The target is a carrier domain-containing protein from Rhodospirillales, and the sequence used here may be just one domain of it.

Target sequence: MSVPPAPRDLIATALECDPDSLSDESGLGSHPQWDSMGHMAVMLALEAHYGVAISDATIRAYASFPSIRELYASLAPPGPVADGG

The starting design is a 90-residue helical minibinder: SSKKLREHVRYVEFVLMIADPILDVLKDAPEEIRERVEKYQDEILKAVENKDKKGAQKSAAELRKLLEENFDSKKLMILIEALEKLIANN

Predicted complex (target, then binder):
């Protein structure tokens, strides 16, 4: 079982930006590197690492840092993760 | 139904969203190459509007080959790969 990269690292790699430049306000159109081209790079990374198909629906749904964090949280297997108890 | 029409309109809108960045990356490319890219993009858009998936896939593959033969650009490869996946998944 591989560990997918966390959203901050995934997005920063895709946008080729500093991870520290990402905030809860970051998203398509509200971050300098997160333009249309950048968003396509993010979508390819979401497909590769989180298994999200690239479609009109997913391109729209996952256009912000908080929305991608929610996606990541929803992908975690519920079974062996009892450490947060 | 109106739901299918709205989904189709969104699909066309996202195809256009990818096309604009390709043209922007190519603003310094030779005019002959830009014109050939624009021709393939027009073919893709018409195929998508007409729900011709095979036609869209064929023209996208031809565009990818043209870009690969003429440019060493990670940005262009990201955009064309995203476009091909969008077409395949719709």
């Amino acid at each position: 079982m591989s560990v997918p990269p966390a959203p901050r690292d995934l997005i920063a790699t895709a946008l080729e930006c500093d991870p520290d430049s990402l905030s809860d306000e970051s998203g398509l159109g509200s971050h300098p590197q997160w333009d249309s081209m950048g968003h396509m790079a993010v979508m390819l990374a979401l497909e590769a690492h989180y298994g999200v198909a690239i479609s009109d629906a997913t391109i729209r749904a996952y256009a912000s840092f908080p929305s991608i964090r929610e996606l990541y949280a929803s992908l975690a297997p519920p079974g062996p993760v009892a450490d947060g108890g | 139904s109106s739901k299918k029409l709205r989904e189709h309109v969104r699909y066309v809108e996202f195809v256009l969203m990818i096309a604009d960045p390709i043209l922007d990356v190519l603003k310094d490319a030779p005019e002959e190459i830009r014109e050939r890219v624009e021709k393939y993009q027009d073919e893709i858009l018409k195929a998508v509007e007409n729900k011709d998936k095979k036609g869209a896939q064929k023209s996208a593959a031809e565009l990818r080959k043209l870009l690969e033969e003429n440019f060493d650009s990670k940005k262009l490869m990201i955009l064309i790969e995203a476009l091909e996946k969008l077409i395949a998944n719709n």

The site includes the target's helical residues M37, M40, A41, L44, E47, D56, I59 and R60, along with loop residues I54 and S55. The binder meets it with helices 1 and 4. All structures and outcomes here are computed, and none comes from a binding experiment. Every replacement is in the binder, and the starting design is the first running best.

Q: Binder E81, in helix 4, rests against target L44. What does E81→T do?

A: The design ranks better and becomes the running best. T81 keeps the contact with L44, so the gain may come from having a small, uncharged side chain beside a leucine.

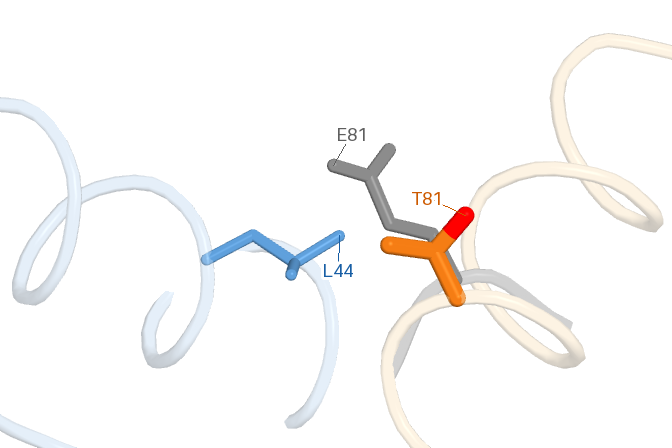
E81→T beside target L44, with the old side chain gray, the new one orange and target residues blue. Dashes in these pictures mark polar contacts in a single prediction; the description keeps to bonds found in a majority of the models.

Q: Binder P21 in helix 1 grazes target S36, K74 in helix 4 forms a salt bridge with target E16, and the terminal N90 brushes target S55 and D56. How does P21→F/K74→N/N90→G fare?

A: It ranks far worse, and no reliable binding arrangement emerges. Asparagine cannot form the salt bridge, and phenylalanine may crowd the interface edge, but the round does not separate these effects.

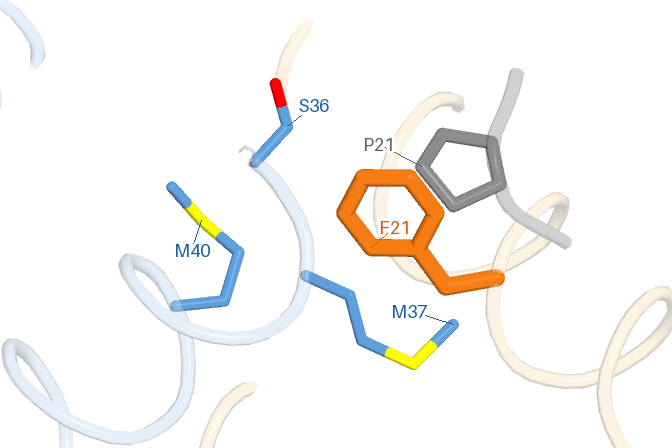
P21→F with target S36, M37 and M40.

Q: Binder R10, in helix 1, lies against target R60, which is also positive. N89, in helix 4, touches target I54 and hydrogen-bonds to its backbone. What follows from R10→W/N89→M?

A: The pair is predicted to be strongly deleterious. The binder sits differently, and neither new residue keeps a stable contact. Methionine cannot reproduce asparagine's hydrogen bond, which may matter, though the bulky tryptophan could also be responsible.

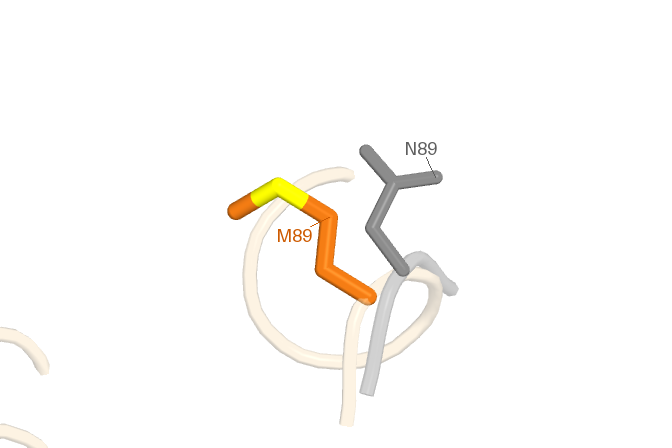
N89→M, with the earlier binder superimposed on the variant.

Q: In helix 4, binder K75 leans on target M37, while I78 nestles among target M37, M40, A41 and L44. What about K75→V/I78→Y?

A: A much weaker binder is expected, and its placement is uncertain. Tyrosine may be too large and polar for this hydrophobic patch, and valine may be too short to reach M37.

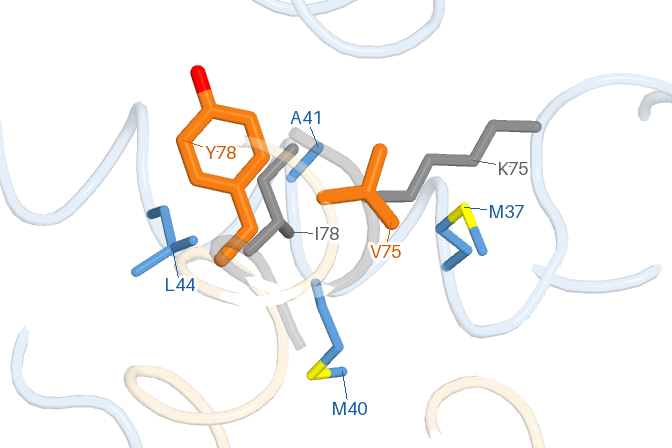
K75→V/I78→Y with target M37, M40, A41 and L44.

Q: Along helix 1, binder E7 skims target D56, R10 meets target R60, and P21 grazes target S36. How does E7→Y/R10→T/P21→H compare?

A: It ranks far worse. T10 now lies against D56, H21 settles on S36, and Y7 still only skims D56. Meanwhile, binder K85 loses target L44 and binder L86 loses target D56, suggesting that changes in helix 1 can disturb the fit of helix 4.

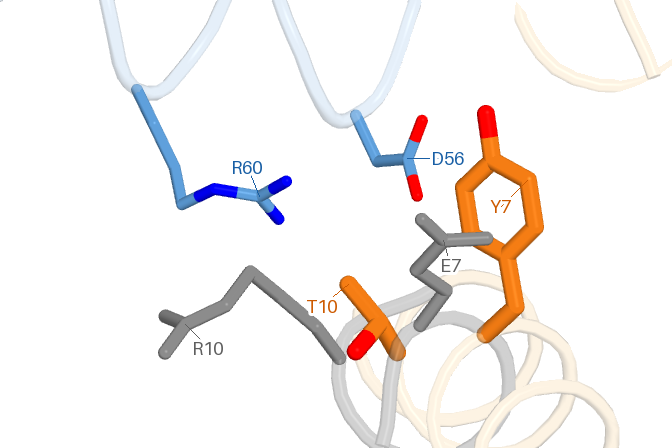
E7→Y/R10→T with target D56 and R60.

Q: In helix 1, binder M17 lightly touches target S36, M40 and I59, and I18 rests on M40. In helix 4, K85 lies along target L44, E47 and I54, forming a salt bridge with E47. What does M17→Y/I18→F/K85→H bring?

A: The predicted effect is strongly deleterious. Both aromatic rings contact M40, and binder A82 gains target L44. H85 keeps I54 but leaves L44 and trades the salt bridge for a hydrogen bond. Losing lysine's reach and charge is a plausible cause, as is crowding around M40.

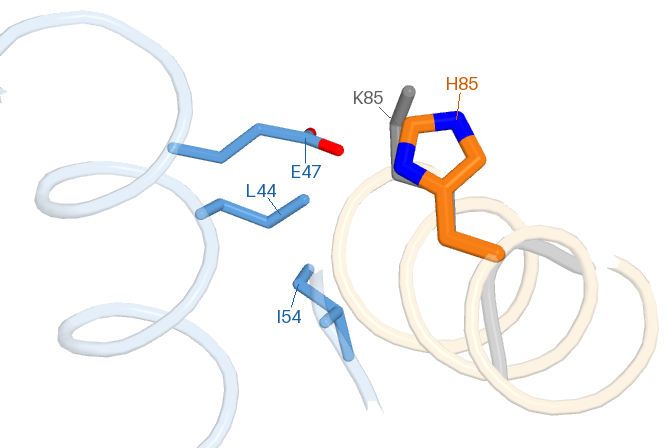
K85→H with target L44, E47 and I54.

Q: Binder I78 contacts target M37, M40, A41 and L44. What happens with its isomer, in I78→L?

A: The design ranks worse. L78 keeps M40, A41 and L44 but loses M37, and binder L86 slips off target D56. Since size and hydrophobicity hardly change, isoleucine's branching near the backbone probably fits this patch better.

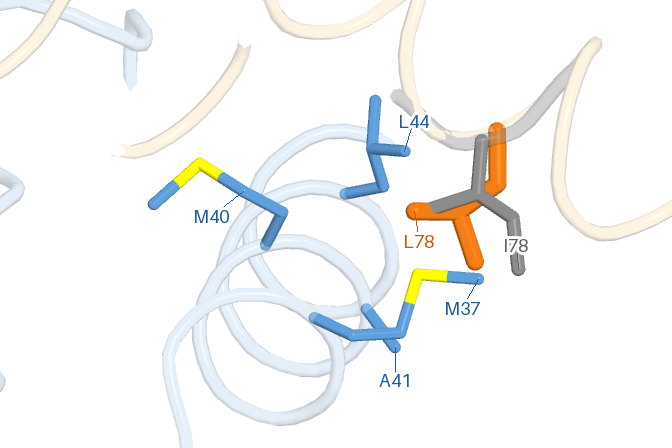
I78→L with target M37, M40, A41 and L44.

Q: Binder R10 still faces target R60, and F14, a turn along helix 1, covers target D56, I59 and R60. What is the effect of R10→Y/F14→D?

A: A stronger binder is expected, and this becomes the running best. Y10 lies against R60 and makes a backbone hydrogen bond with it. D14 keeps D56 and I59 and forms a salt bridge with R60, as does binder E13, although binder L86 loses D56. Exchanging repulsion for attraction around R60 probably helps, but neither replacement can be credited alone.

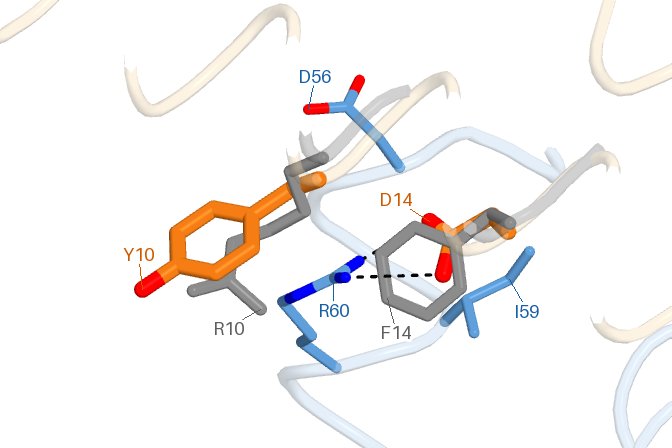
R10→Y/F14→D with target D56, I59 and R60.

Q: In helix 4, binder K75 touches target M37, I78 occupies the patch from M37 to L44, and L86 rests on target S55. How does K75→A/I78→F/L86→M do?

A: It ranks far worse, without a dependable placement on the target. Phenylalanine lacks tyrosine's hydroxyl, so ring shape may be the shared problem at position 78. However, both aromatic variants also shorten K75, and this one alters L86 too.

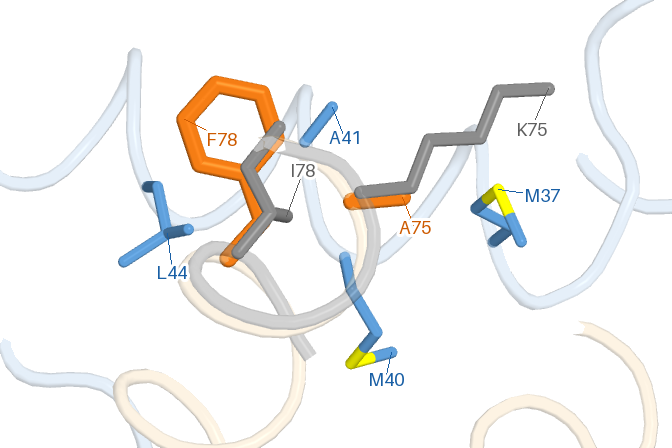
K75→A/I78→F with target M37, M40, A41 and L44.

Q: In helix 1, binder E7 skims target D56, E13 forms a salt bridge with target R60, and I22 has no lasting target contact. What comes of E7→R/E13→G/I22→M?

A: The combination is predicted to be beneficial and becomes the running best. R7 forms a salt bridge with D56, while G13 and M22 make no stable contact. Turning a like-charged neighbour of D56 into a partner is the likeliest explanation, though it is not tested alone. The E13 bridge appears dispensable in this setting.

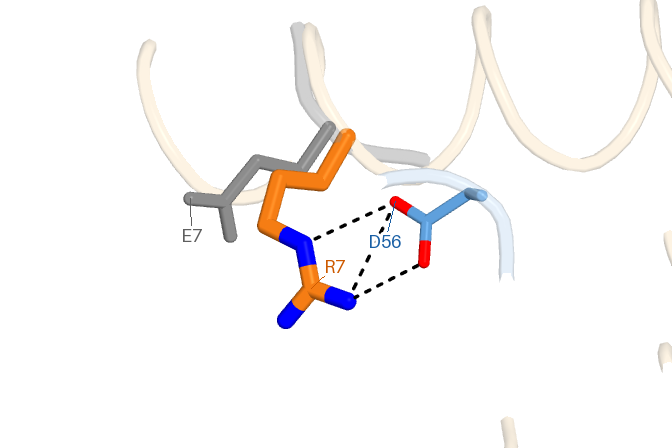
E7→R with target D56.

Q: Binder Y10 lies against target R60, and E49, in helix 2, is off the interface. What does Y10→A/E49→K do?

A: It is predicted to be neutral, so the running best stays. A10 only brushes R60, and K49 makes no lasting contact. The ring therefore seems inessential, and its earlier value may have lain in displacing arginine.

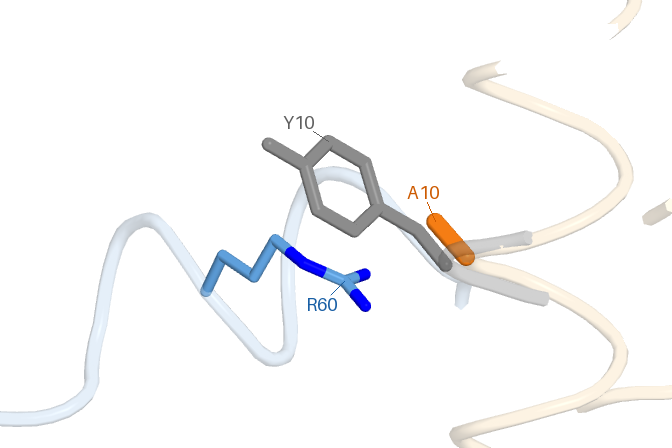
Y10→A with target R60.

Q: Binder Y10 meets target R60, while in helix 4, L79 rests on target M37 and M40 and L86 on target S55. What about Y10→V/L79→K/L86→I?

A: This design ranks far worse. The binder adopts another position, with V10 against target S36, M37 and M40, and both K79 and I86 out of stable contact. A charge placed against the methionines is a reasonable suspect, though the other replacements may contribute.

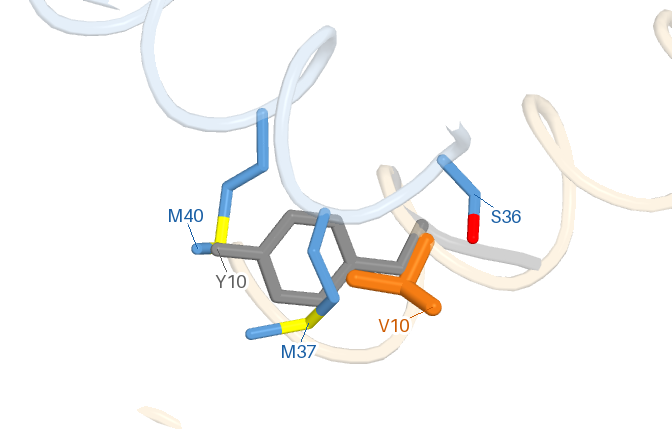
Y10→V with target S36, M37 and M40, the earlier binder superimposed on the variant.

Q: Binder L66, in helix 3, has no regular contact with the target. What is the effect of L66→F?

A: The design ranks about the same and is not carried forward. F66 also stays off the interface, and the binder seems to accommodate the ring.

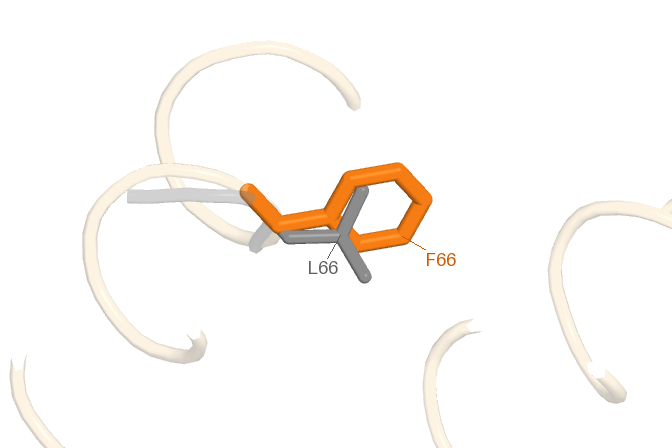
L66→F in the binder.

Q: Binder K85 pairs with target E47 and lies along L44 and I54. Binder L86 rests on target S55, and N90 brushes S55 and D56. How does K85→E/L86→R/N90→D fare?

A: Much weaker binding is predicted, with no trustworthy arrangement of the complex. E85 would face the like-charged E47 and D90 would lie near D56, so repulsion is plausible, alongside the loss of leucine's packing.

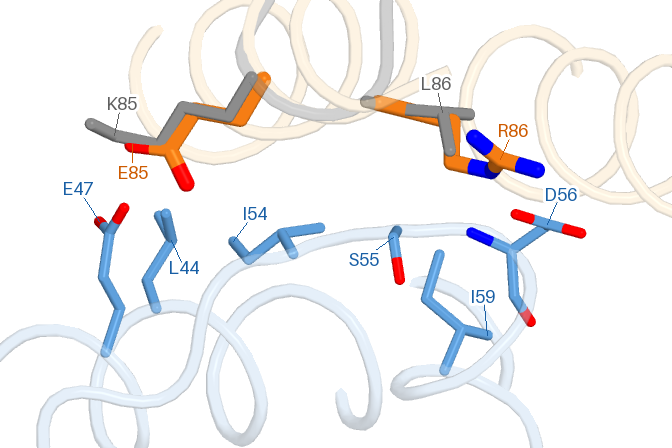
K85→E/L86→R, superimposed on the earlier design, with target L44, E47, I54, S55, D56 and I59.

Q: Binder K85 has the same partners, and L86 still rests on target S55. What happens with K85→R/L86→G?

A: It ranks far worse, and the binder's position is unresolved. Keeping a positive charge is not enough in this pair. Arginine may fit poorly, or glycine may remove packing and loosen helix 4.

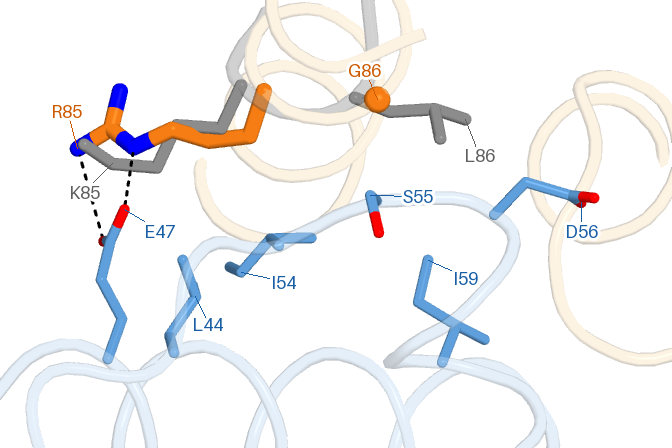
K85→R/L86→G with target L44, E47, I54, S55, D56 and I59.

Q: Binder I18 touches target M40, and K85 spans target L44, E47 and I54. What follows from I18→F/K85→N?

A: The pair is predicted to be strongly deleterious, and no convincing complex results. Asparagine lacks lysine's length and charge, but F18 also appeared in the poorly ranked H85 variant, so either position could be responsible.

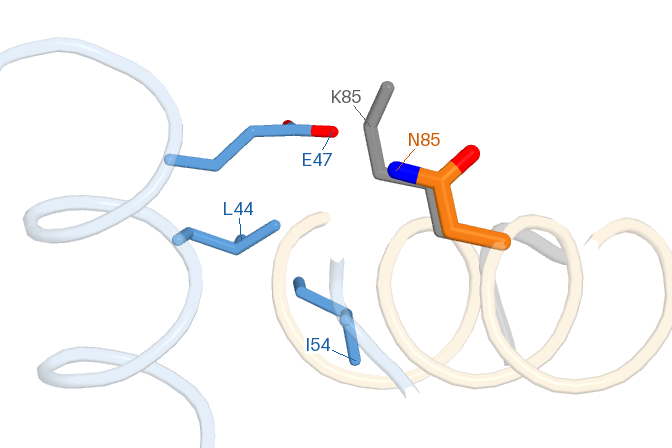
K85→N, superimposed on the earlier design, with target L44, E47 and I54.

The best design overall carries E7→R/R10→Y/E13→G/F14→D/I22→M/E81→T. It ranks far better than the start, and its interface is predicted with confidence.

Final sequence: SSKKLRRHVYYVGDVLMIADPMLDVLKDAPEEIRERVEKYQDEILKAVENKDKKGAQKSAAELRKLLEENFDSKKLMILITALEKLIANN

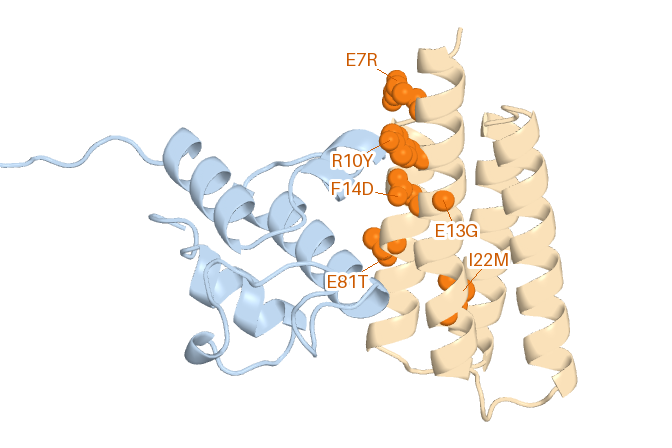
The final complex, with the target pale blue, the binder pale orange and side chains that differ from the start as orange spheres.

The predictions favor a close hydrophobic fit over target M37, M40, A41 and L44. Binder I78 is central, supported by I18, L79, A82 and the long chain of K75, with a small, uncharged T81 beside L44. Further along, they favor keeping K85, which combines packing with a salt bridge to target E47, L86 against target S55, and N89 for its hydrogen bond to the backbone of target I54. Support for these last residues comes only from combined replacements.

On helix 1, the predictions favor R7 opposite target D56 and an uncharged position 10, tyrosine or alanine, beside target R60. D14 accompanies these, though in the final model it rests on target I59 without its earlier salt bridge. The changes to avoid are leucine at 78 and, on less direct evidence, aromatic rings at 18 or 78, a charge at 79, like charges across the interface, and replacements of K85 or L86.